The target is a bacterial protein containing a tyrosine-specific protein phosphatase domain. Its binding site combines a stretch of helices and loops with a hydrophobic helix near the C-terminus, and the binder is a 75-residue helical miniprotein. All structures and effects on binding described here come from computation, not experiment.

Target sequence: MKVVTFLSQAEAERMTPTPGSAIISITDPDKPLAALPRWESVYRESFFDGGYSESTIKAMKGAFRLNYASYICSGQARKLASHIDDLVAAGREEIFVHCYFGESRSGAVAKYLQDKHGYTPNKEIRKPNRTVYELLTDPDKYEPLIQSLETQDISPERSLLSKIWYWVLVAAGVKR

Starting binder sequence: SERRRELEARFRELLRQMQEAENEEEFKRIMRKLAVLIKEYERAGIGIALELIKQLFKAIIDFMYRMEERERERQ

Predicted complex (target, then binder):
């Protein structure tokens, strides 16, 4: 029986891991790493709970590549999906995943394991993070769009304020 | 300096308001206040800290994500 257990950071830090169990640790970029000293296998990624879409990428243009929101990116999704597939190929029957609240980011990982690999979640997956799920399923989903931005929209860092200023004026209704 | 600290405090308050904005009209209103504040930075000859610029980009992307998720929930 294949089980995925998704839980909060506090729950993960308190539990006693089963021997040989693996945990995927998702933390906020502005917080300390989860304290998981009793776990033998820990895979870590850091990104905020939230996301983006094609519309967001088009609206932010070249500035999107700076990843100031620190939501999951293609590279992180590729690494995470590859790691998950390796755990499954190794025959792991119990996989743990946590994020801060144990709901959205870890729920998306649990949903990926459920849908792609037939794992049973430990609890109902209510609102999995949409961007995490999309990119685990297709890490390169937005890469063609992002690559098209590199050739024409990149400017020196000093002009970053100009791009933000343009956005401020558009939102304020001064520029279109 | 005293002027820089004042401007930064106002910038951070507007960023906080952006995180709480529930619709486009609120967000646009806050962005107009930010436009005024950016002009004050320019007049004072004070550069905006890169960290505040990064937080502004995050606030814009966060807002877009919230609006998009709200639209999906209506479907």
């Amino acid at each position: 029986m294949k089980v995925v257990t998704f839980l909060s950071q506090a729950e993960a830090e308190r539990m006693t891991p089963t021997p040989g169990s693996a945990i995927i640790s998702i933390t906020d970029p502005d917080k300390p790493l989860a304290a998981l000293p009793r776990w033998e296998s820990v895979y870590r990624e850091s990104f905020f709970d939230g996301g983006y879409s094609e519309s967001t990428i088009k609206a932010m243009k070249g500035a999107f590549r700076l990843n100031y929101a620190s939501y999951i990116c293609s590279g992180q999704a590729r690494k995470l999906a590859s790691h998950i597939d390796d755990l499954v190929a190794a025959g792991r029957e119990e996989i743990f995943v946590h994020c801060y609240f144990g709901e959205s980011r870890s729920g998306a990982v649990a949903k990926y394991l459920q849908d792609k690999h037939g794992y049973t979640p430990n609890k109902e997956i209510r609102k999995p993070n949409r961007t995490v799920y999309e990119l685990l399923t297709d890490p390169d989903k937005y890469e063609p769009l992002i690559q098209s931005l590199e050739t024409q929209d990149i400017s020196p860092e000093r002009s970053l304020l100009s791009k933000i200023w343009y956005w401020v004026l558009v939102a304020a209704g001064v520029k279109r | 300096s005293e002027r820089r600290r004042e401007l930064e405090a106002r910038f951070r308050e507007l960023l906080r308001q952006m995180q709480e904005a529930e619709n486009e009209e609120e967000f646009k209103r806050i962005m107009r206040k930010l436009a005024v504040l950016i002009k004050e930075y320019e007049r004072a000859g004070i550069g905006i800290a890169l960290e505040l610029i990064k937080q502004l980009f995050k606030a814009i992307i966060d807002f877009m994500y919230r609006m998009e998720e709200r639209e999906r929930e209506r479907q």

Initially, the binder's second helix lies against the target's C-terminal helix, around Trp165, while its third runs across target Met60, Tyr68 and Tyr71 toward Arg130. Each candidate carries swaps in the binder and is compared with the working design, the best found up to that point.

## Candidate 1: L34W, I61P and R72N

Binder Leu34 grazes target Val168, Ile61 packs against target Thr56, Met60, Ala69 and Tyr71, and Arg72 lies near the like-charged target Arg130. Should all three swaps be made, recognition of the target is predicted to deteriorate sharply. No reliable pose emerges. Proline probably disrupts the third helix, although its effect cannot be separated from the others.

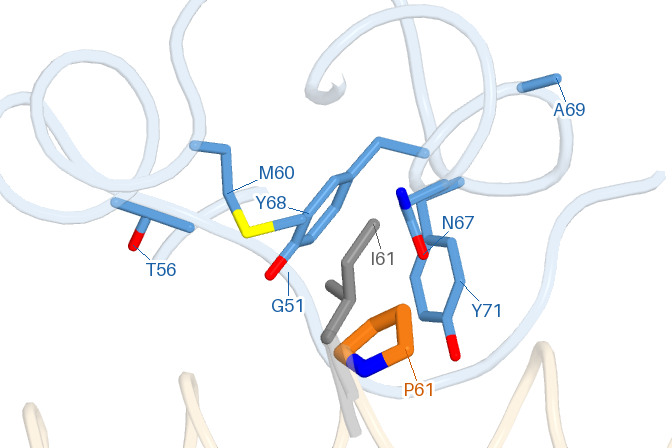
I61P near target Thr56, Met60 and Tyr71, with the old side chain gray, the new one orange and target residues blue. Here and below, any dashes link polar atoms that lie close in one sampled model; some don't hold up in repeat predictions, and the text doesn't count them.

## Candidate 2: Y65G

Binder Tyr65 rests on target Gly50 and Gly51. Taken on its own, Y65G appears in the model to disfavor binding strongly. The complex has no dependable arrangement. Glycines leave backbone exposed for a flat ring to cover, and the swap likely sacrifices both that cover and some helix stability.

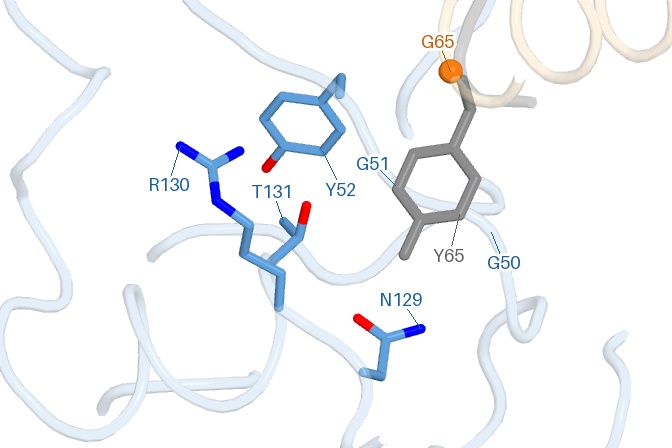
Y65G beside target Gly50, Gly51 and Arg130.

## Candidate 3: E73L

Binder Glu73 forms a salt bridge with target Lys127. Predicted binding after E73L is on par with that of the working design, which is retained. Leucine finds no lasting partner, suggesting that this peripheral, probably water-exposed charge pair contributes little.

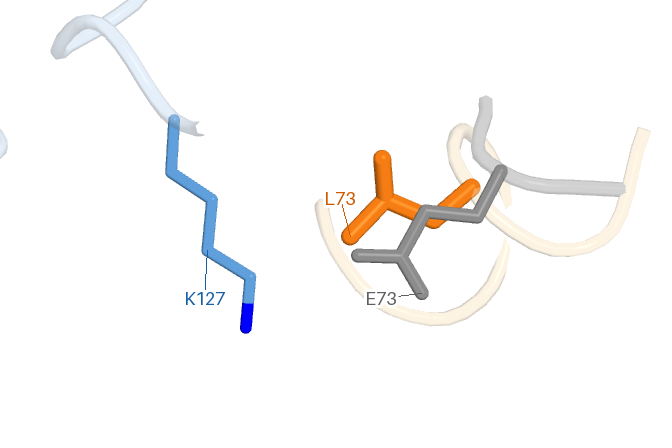
E73L with target Lys127.

## Candidate 4: A35I and E68Q

Binder Ala35 contacts target Trp165, and Glu68 hydrogen-bonds to target Ser53 and Thr56. This variant's computed binding is far weaker than that of the working design. Its placement is uncertain. Isoleucine may crowd the tryptophan, or neutral glutamine may accept hydrogen bonds from the hydroxyls less well than a carboxylate does.

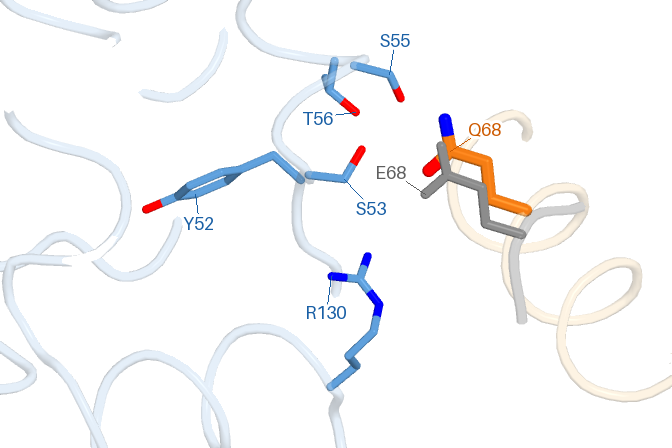
E68Q near target Ser53, Ser55 and Thr56.

## Candidate 5: K58R

Binder Lys58 lies against target Phe48 and Ala69. Modelled binding after K58R is stronger, and the swap enters the working design. Arginine keeps both contacts and adds packing and a backbone hydrogen bond with target Tyr71. Its longer reach and flat guanidinium group plausibly suit this aromatic patch while preserving the positive charge.

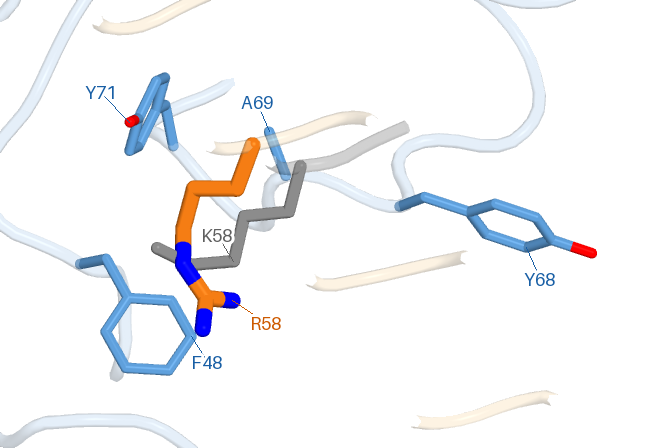
K58R among target Phe48, Ala69 and Tyr71.

## Candidate 6: I48T, Y65E and E73K

Binder Ile48, in a loop, brushes target Leu161, and Glu73 only skims target Lys127. Tyr65 now contacts target Gly51 and Arg130, hydrogen-bonding to the latter's backbone. Here the swaps greatly lower predicted binding. No trustworthy pose results. Losing the Tyr65 ring is a likely cause, given Y65G, though Lys73 could also repel target Lys127.

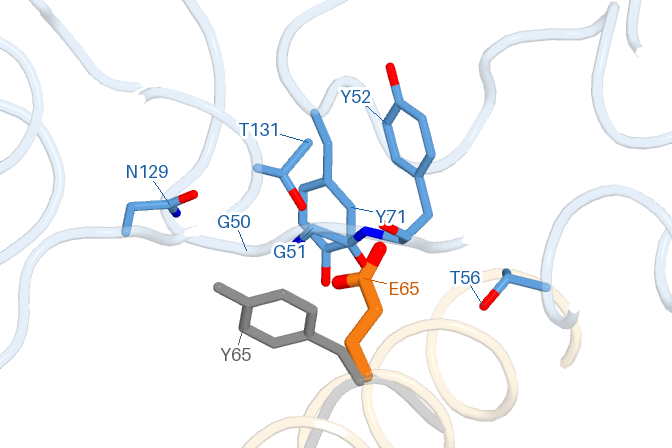
Y65E, laid onto the earlier design's pose, near target Gly50, Gly51 and Tyr52.

## Candidate 7: I53A, K54Q and E68Q

Binder Ile53 touches target Tyr68, Leu160 and Ile164, Lys54 leans on target Tyr68, and Glu68 hydrogen-bonds to target Ser53. With these swaps, recognition is expected to deteriorate markedly. The model cannot place the binder with confidence. Alanine may leave a hydrophobic gap, but E68Q also appeared in an earlier setback and could contribute.

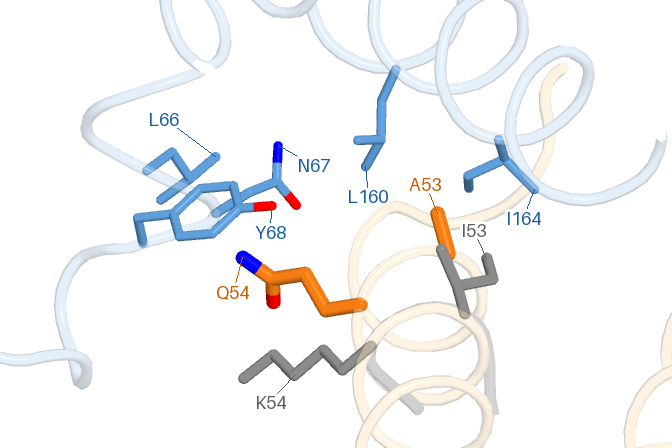
I53A and K54Q near target Tyr68, Leu160 and Ile164.

## Candidate 8: K39R and I60Y

Binder Lys39 packs against target Trp165, whereas Ile60 scarcely reaches target Met60. Taken together, the swaps appear to favor binding in the prediction, and both are carried forward. Arg39 stays on Trp165, and Tyr60 meets target Met60, Trp167 and Ala171. The larger ring may fill unused space between the two parts of the site, though neither swap is tested alone.

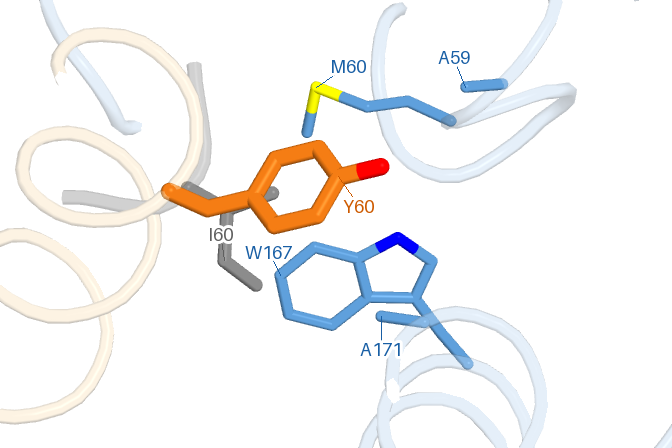
I60Y with target Ala59, Met60, Trp167 and Ala171.

## Candidate 9: I53M and K54F

Binder Ile53 and Lys54 both contact target Tyr68, and Ile53 also touches target Ile164. Computed binding after these swaps is much worse than that of the working design. No convincing pose is found. A rigid phenylalanine may fit beside Tyr68 less readily than lysine, or flexible methionine may pack less firmly than a branched side chain.

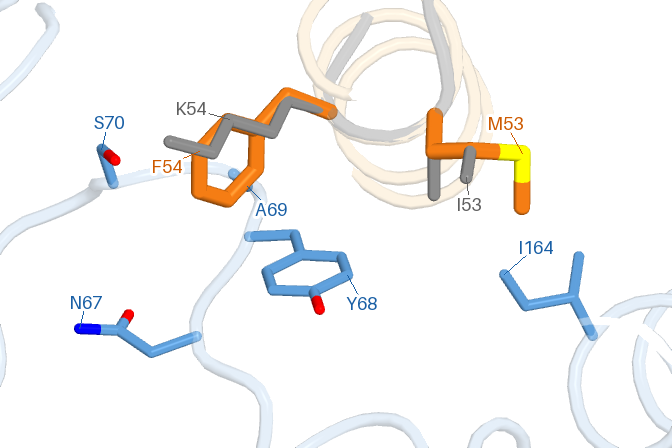
K54F and I53M, laid onto the earlier design's pose, near target Tyr68 and Ile164.

## Candidate 10: R39F and F57Y

Binder Arg39 rests on target Trp165, while Phe57 is surrounded by target Met60, Ala63, Leu66, Tyr68, Ala69 and Trp167. The variant's predicted binding is far weaker. Its docking is unresolved. Burying a hydroxyl in this largely nonpolar pocket could be costly, although R39F may share responsibility.

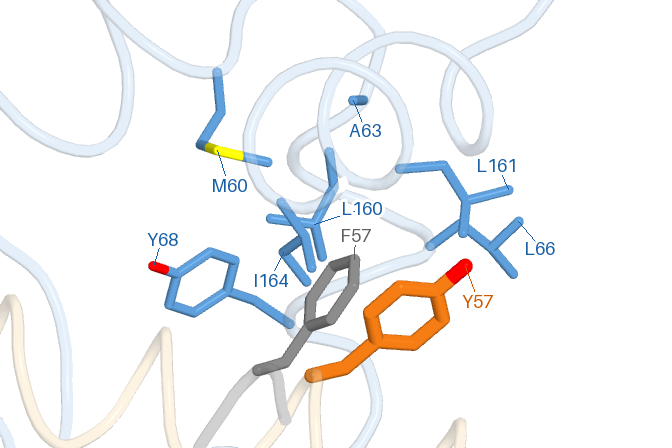
F57Y among target Met60, Ala63, Leu66 and Tyr68.

## Candidate 11: R39H, I61F and E68A

Binder Arg39 contacts target Trp165, Ile61 sits among target Tyr52, Thr56, Met60 and Tyr71, and Glu68 hydrogen-bonds to target Ser53 and Ser55. Modelled binding after the swaps is much weaker. The binder takes up no reliable position. Alanine cannot make those hydrogen bonds and phenylalanine may be too bulky, but no single cause is isolated.

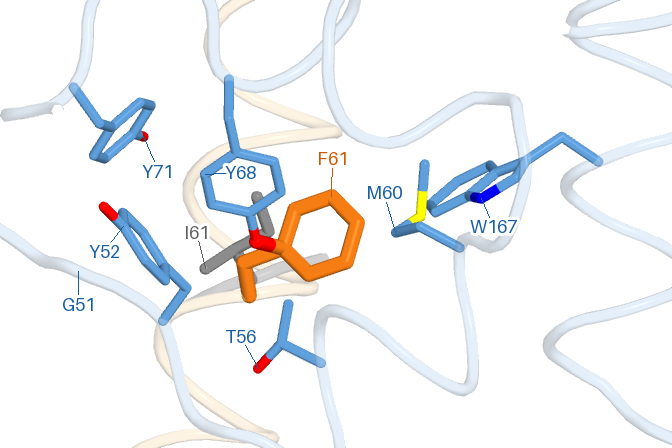
I61F among target Tyr52, Thr56, Met60 and Tyr71.

## Candidate 12: R58Y

Binder Arg58 packs against target Phe48, Ala69 and Tyr71. Here R58Y lowers predicted binding steeply. It leaves no credible pose. Since lysine and arginine both fit, this patch seems to prefer a flexible, positively charged chain to another ring.

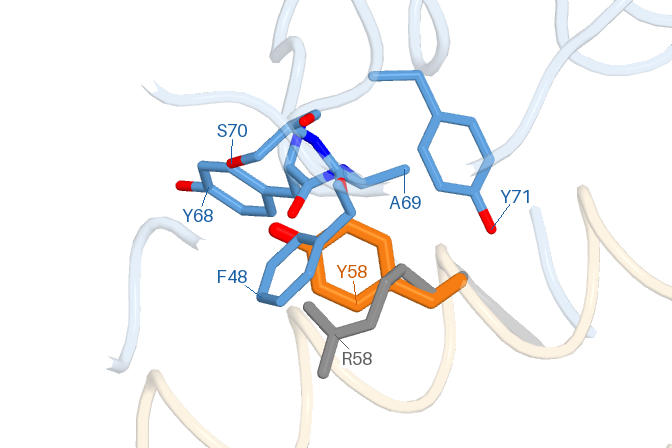
R58Y, laid onto the earlier design's pose, beside target Phe48, Ala69 and Tyr71.

## Candidate 13: R39G and F57L

Binder Arg39 lies on target Trp165, and Phe57 fills the pocket around target Met60 and Leu66. Should both swaps be made, recognition is predicted to continue essentially unaltered, so neither is adopted. Gly39 has no steady contact, while Leu57 keeps target Met60, Leu66 and Trp167. Unless opposing effects cancel, the Arg39 contact is dispensable, and position 57 needs nonpolar character more than aromaticity.

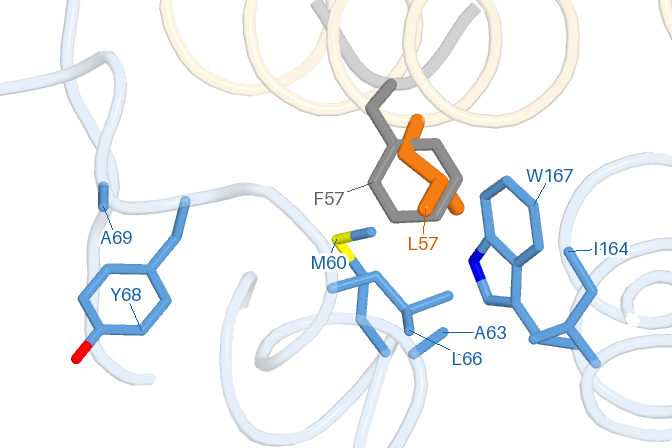
F57L with target Met60, Leu66, Tyr68 and Trp167.

## Candidate 14: K28R, R32E and I53L

Binder Lys28 touches target Ala172, Arg32 hydrogen-bonds to that residue's backbone and contacts target Val174, and Ile53 meets target Tyr68 and Ile164. Taken together, the swaps appear to favor computed binding, and all join the working design. The pose shifts: Arg28 grazes target Leu160, Glu32 packs against it, and Leu53 contacts target Tyr68 and Trp167. Binder Met31 and Ile38 gain target Ile164 and Trp167, respectively. The benefit may come from this repacking against the target's C-terminal helix, and cannot be assigned to one swap.

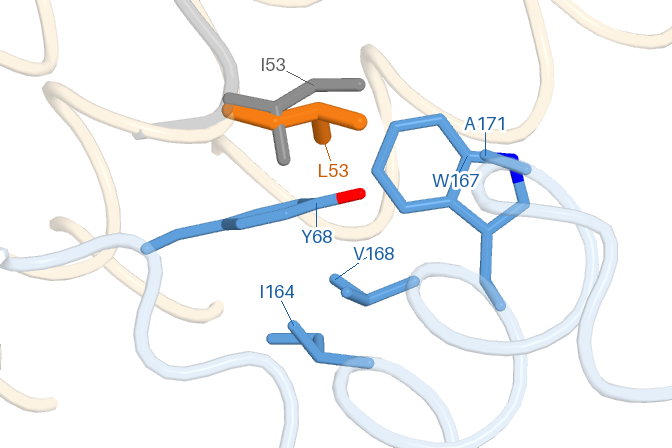
I53L near target Tyr68, Ile164 and Trp167.

## Candidate 15: G47E, Y60F and I61F

Binder Gly47, in the loop, has no regular partner. Tyr60 contacts target Met60, Leu161 and Trp165, and Ile61 contacts target Tyr52, Thr56, Met60 and Tyr71. Predicted binding after these swaps is far worse than that of the working design. Glu47 gains no partner, and Phe60 touches target Ala59 and Met60 but loses Leu161 and Trp165. Phe61 adds target Phe64 and Ala69, so extra contact does not ensure improvement. Lost packing on the C-terminal helix, crowding at position 61 or loop strain could each contribute.

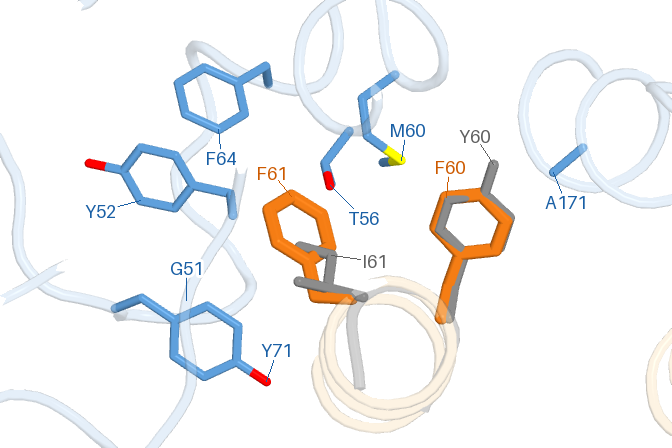
I61F and Y60F near target Tyr52, Thr56, Met60 and Phe64.

## What the target favors

The best design is candidate 14, which carries K28R, R32E, K39R, I53L, K58R and I60Y. It has a confidently modelled interface and is predicted to bind far better than the starting design.

Final binder sequence: SERRRELEARFRELLRQMQEAENEEEFRRIMEKLAVLIREYERAGIGIALELLKQLFRAYIDFMYRMEERERERQ

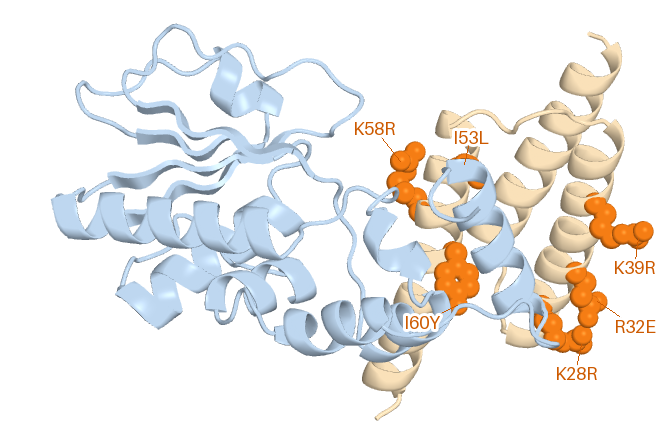
The final complex, with the target pale blue, the binder pale orange and side chains that differ from the start as orange spheres.

The predictions favor a hydrophobic core on the binder's third helix: leucine at 53 against target Tyr68 and Trp167, phenylalanine or perhaps leucine at 57, tyrosine at 60, and isoleucine at 61 against target Met60. Binder Met31, Leu34 and Ile38 add nonpolar cover for target Ile164.

Single swaps give the clearest support to arginine at 58, beside target Phe48 and Tyr71, and tyrosine at 65, over target Gly51. Binder Glu68, which hydrogen-bonds to target Ser53 and Ser55, and Lys54 also seem worth keeping, though they are only ever replaced alongside other residues. The side-chain contacts of binder positions 39 and 73 appear to matter less.

The predictions argue against glycine at 65 and tyrosine at 58. On the weaker evidence of combined swaps, they also discourage proline or phenylalanine at 61, a hydroxyl at 57, alanine or methionine at 53, and removing the carboxylate at 68.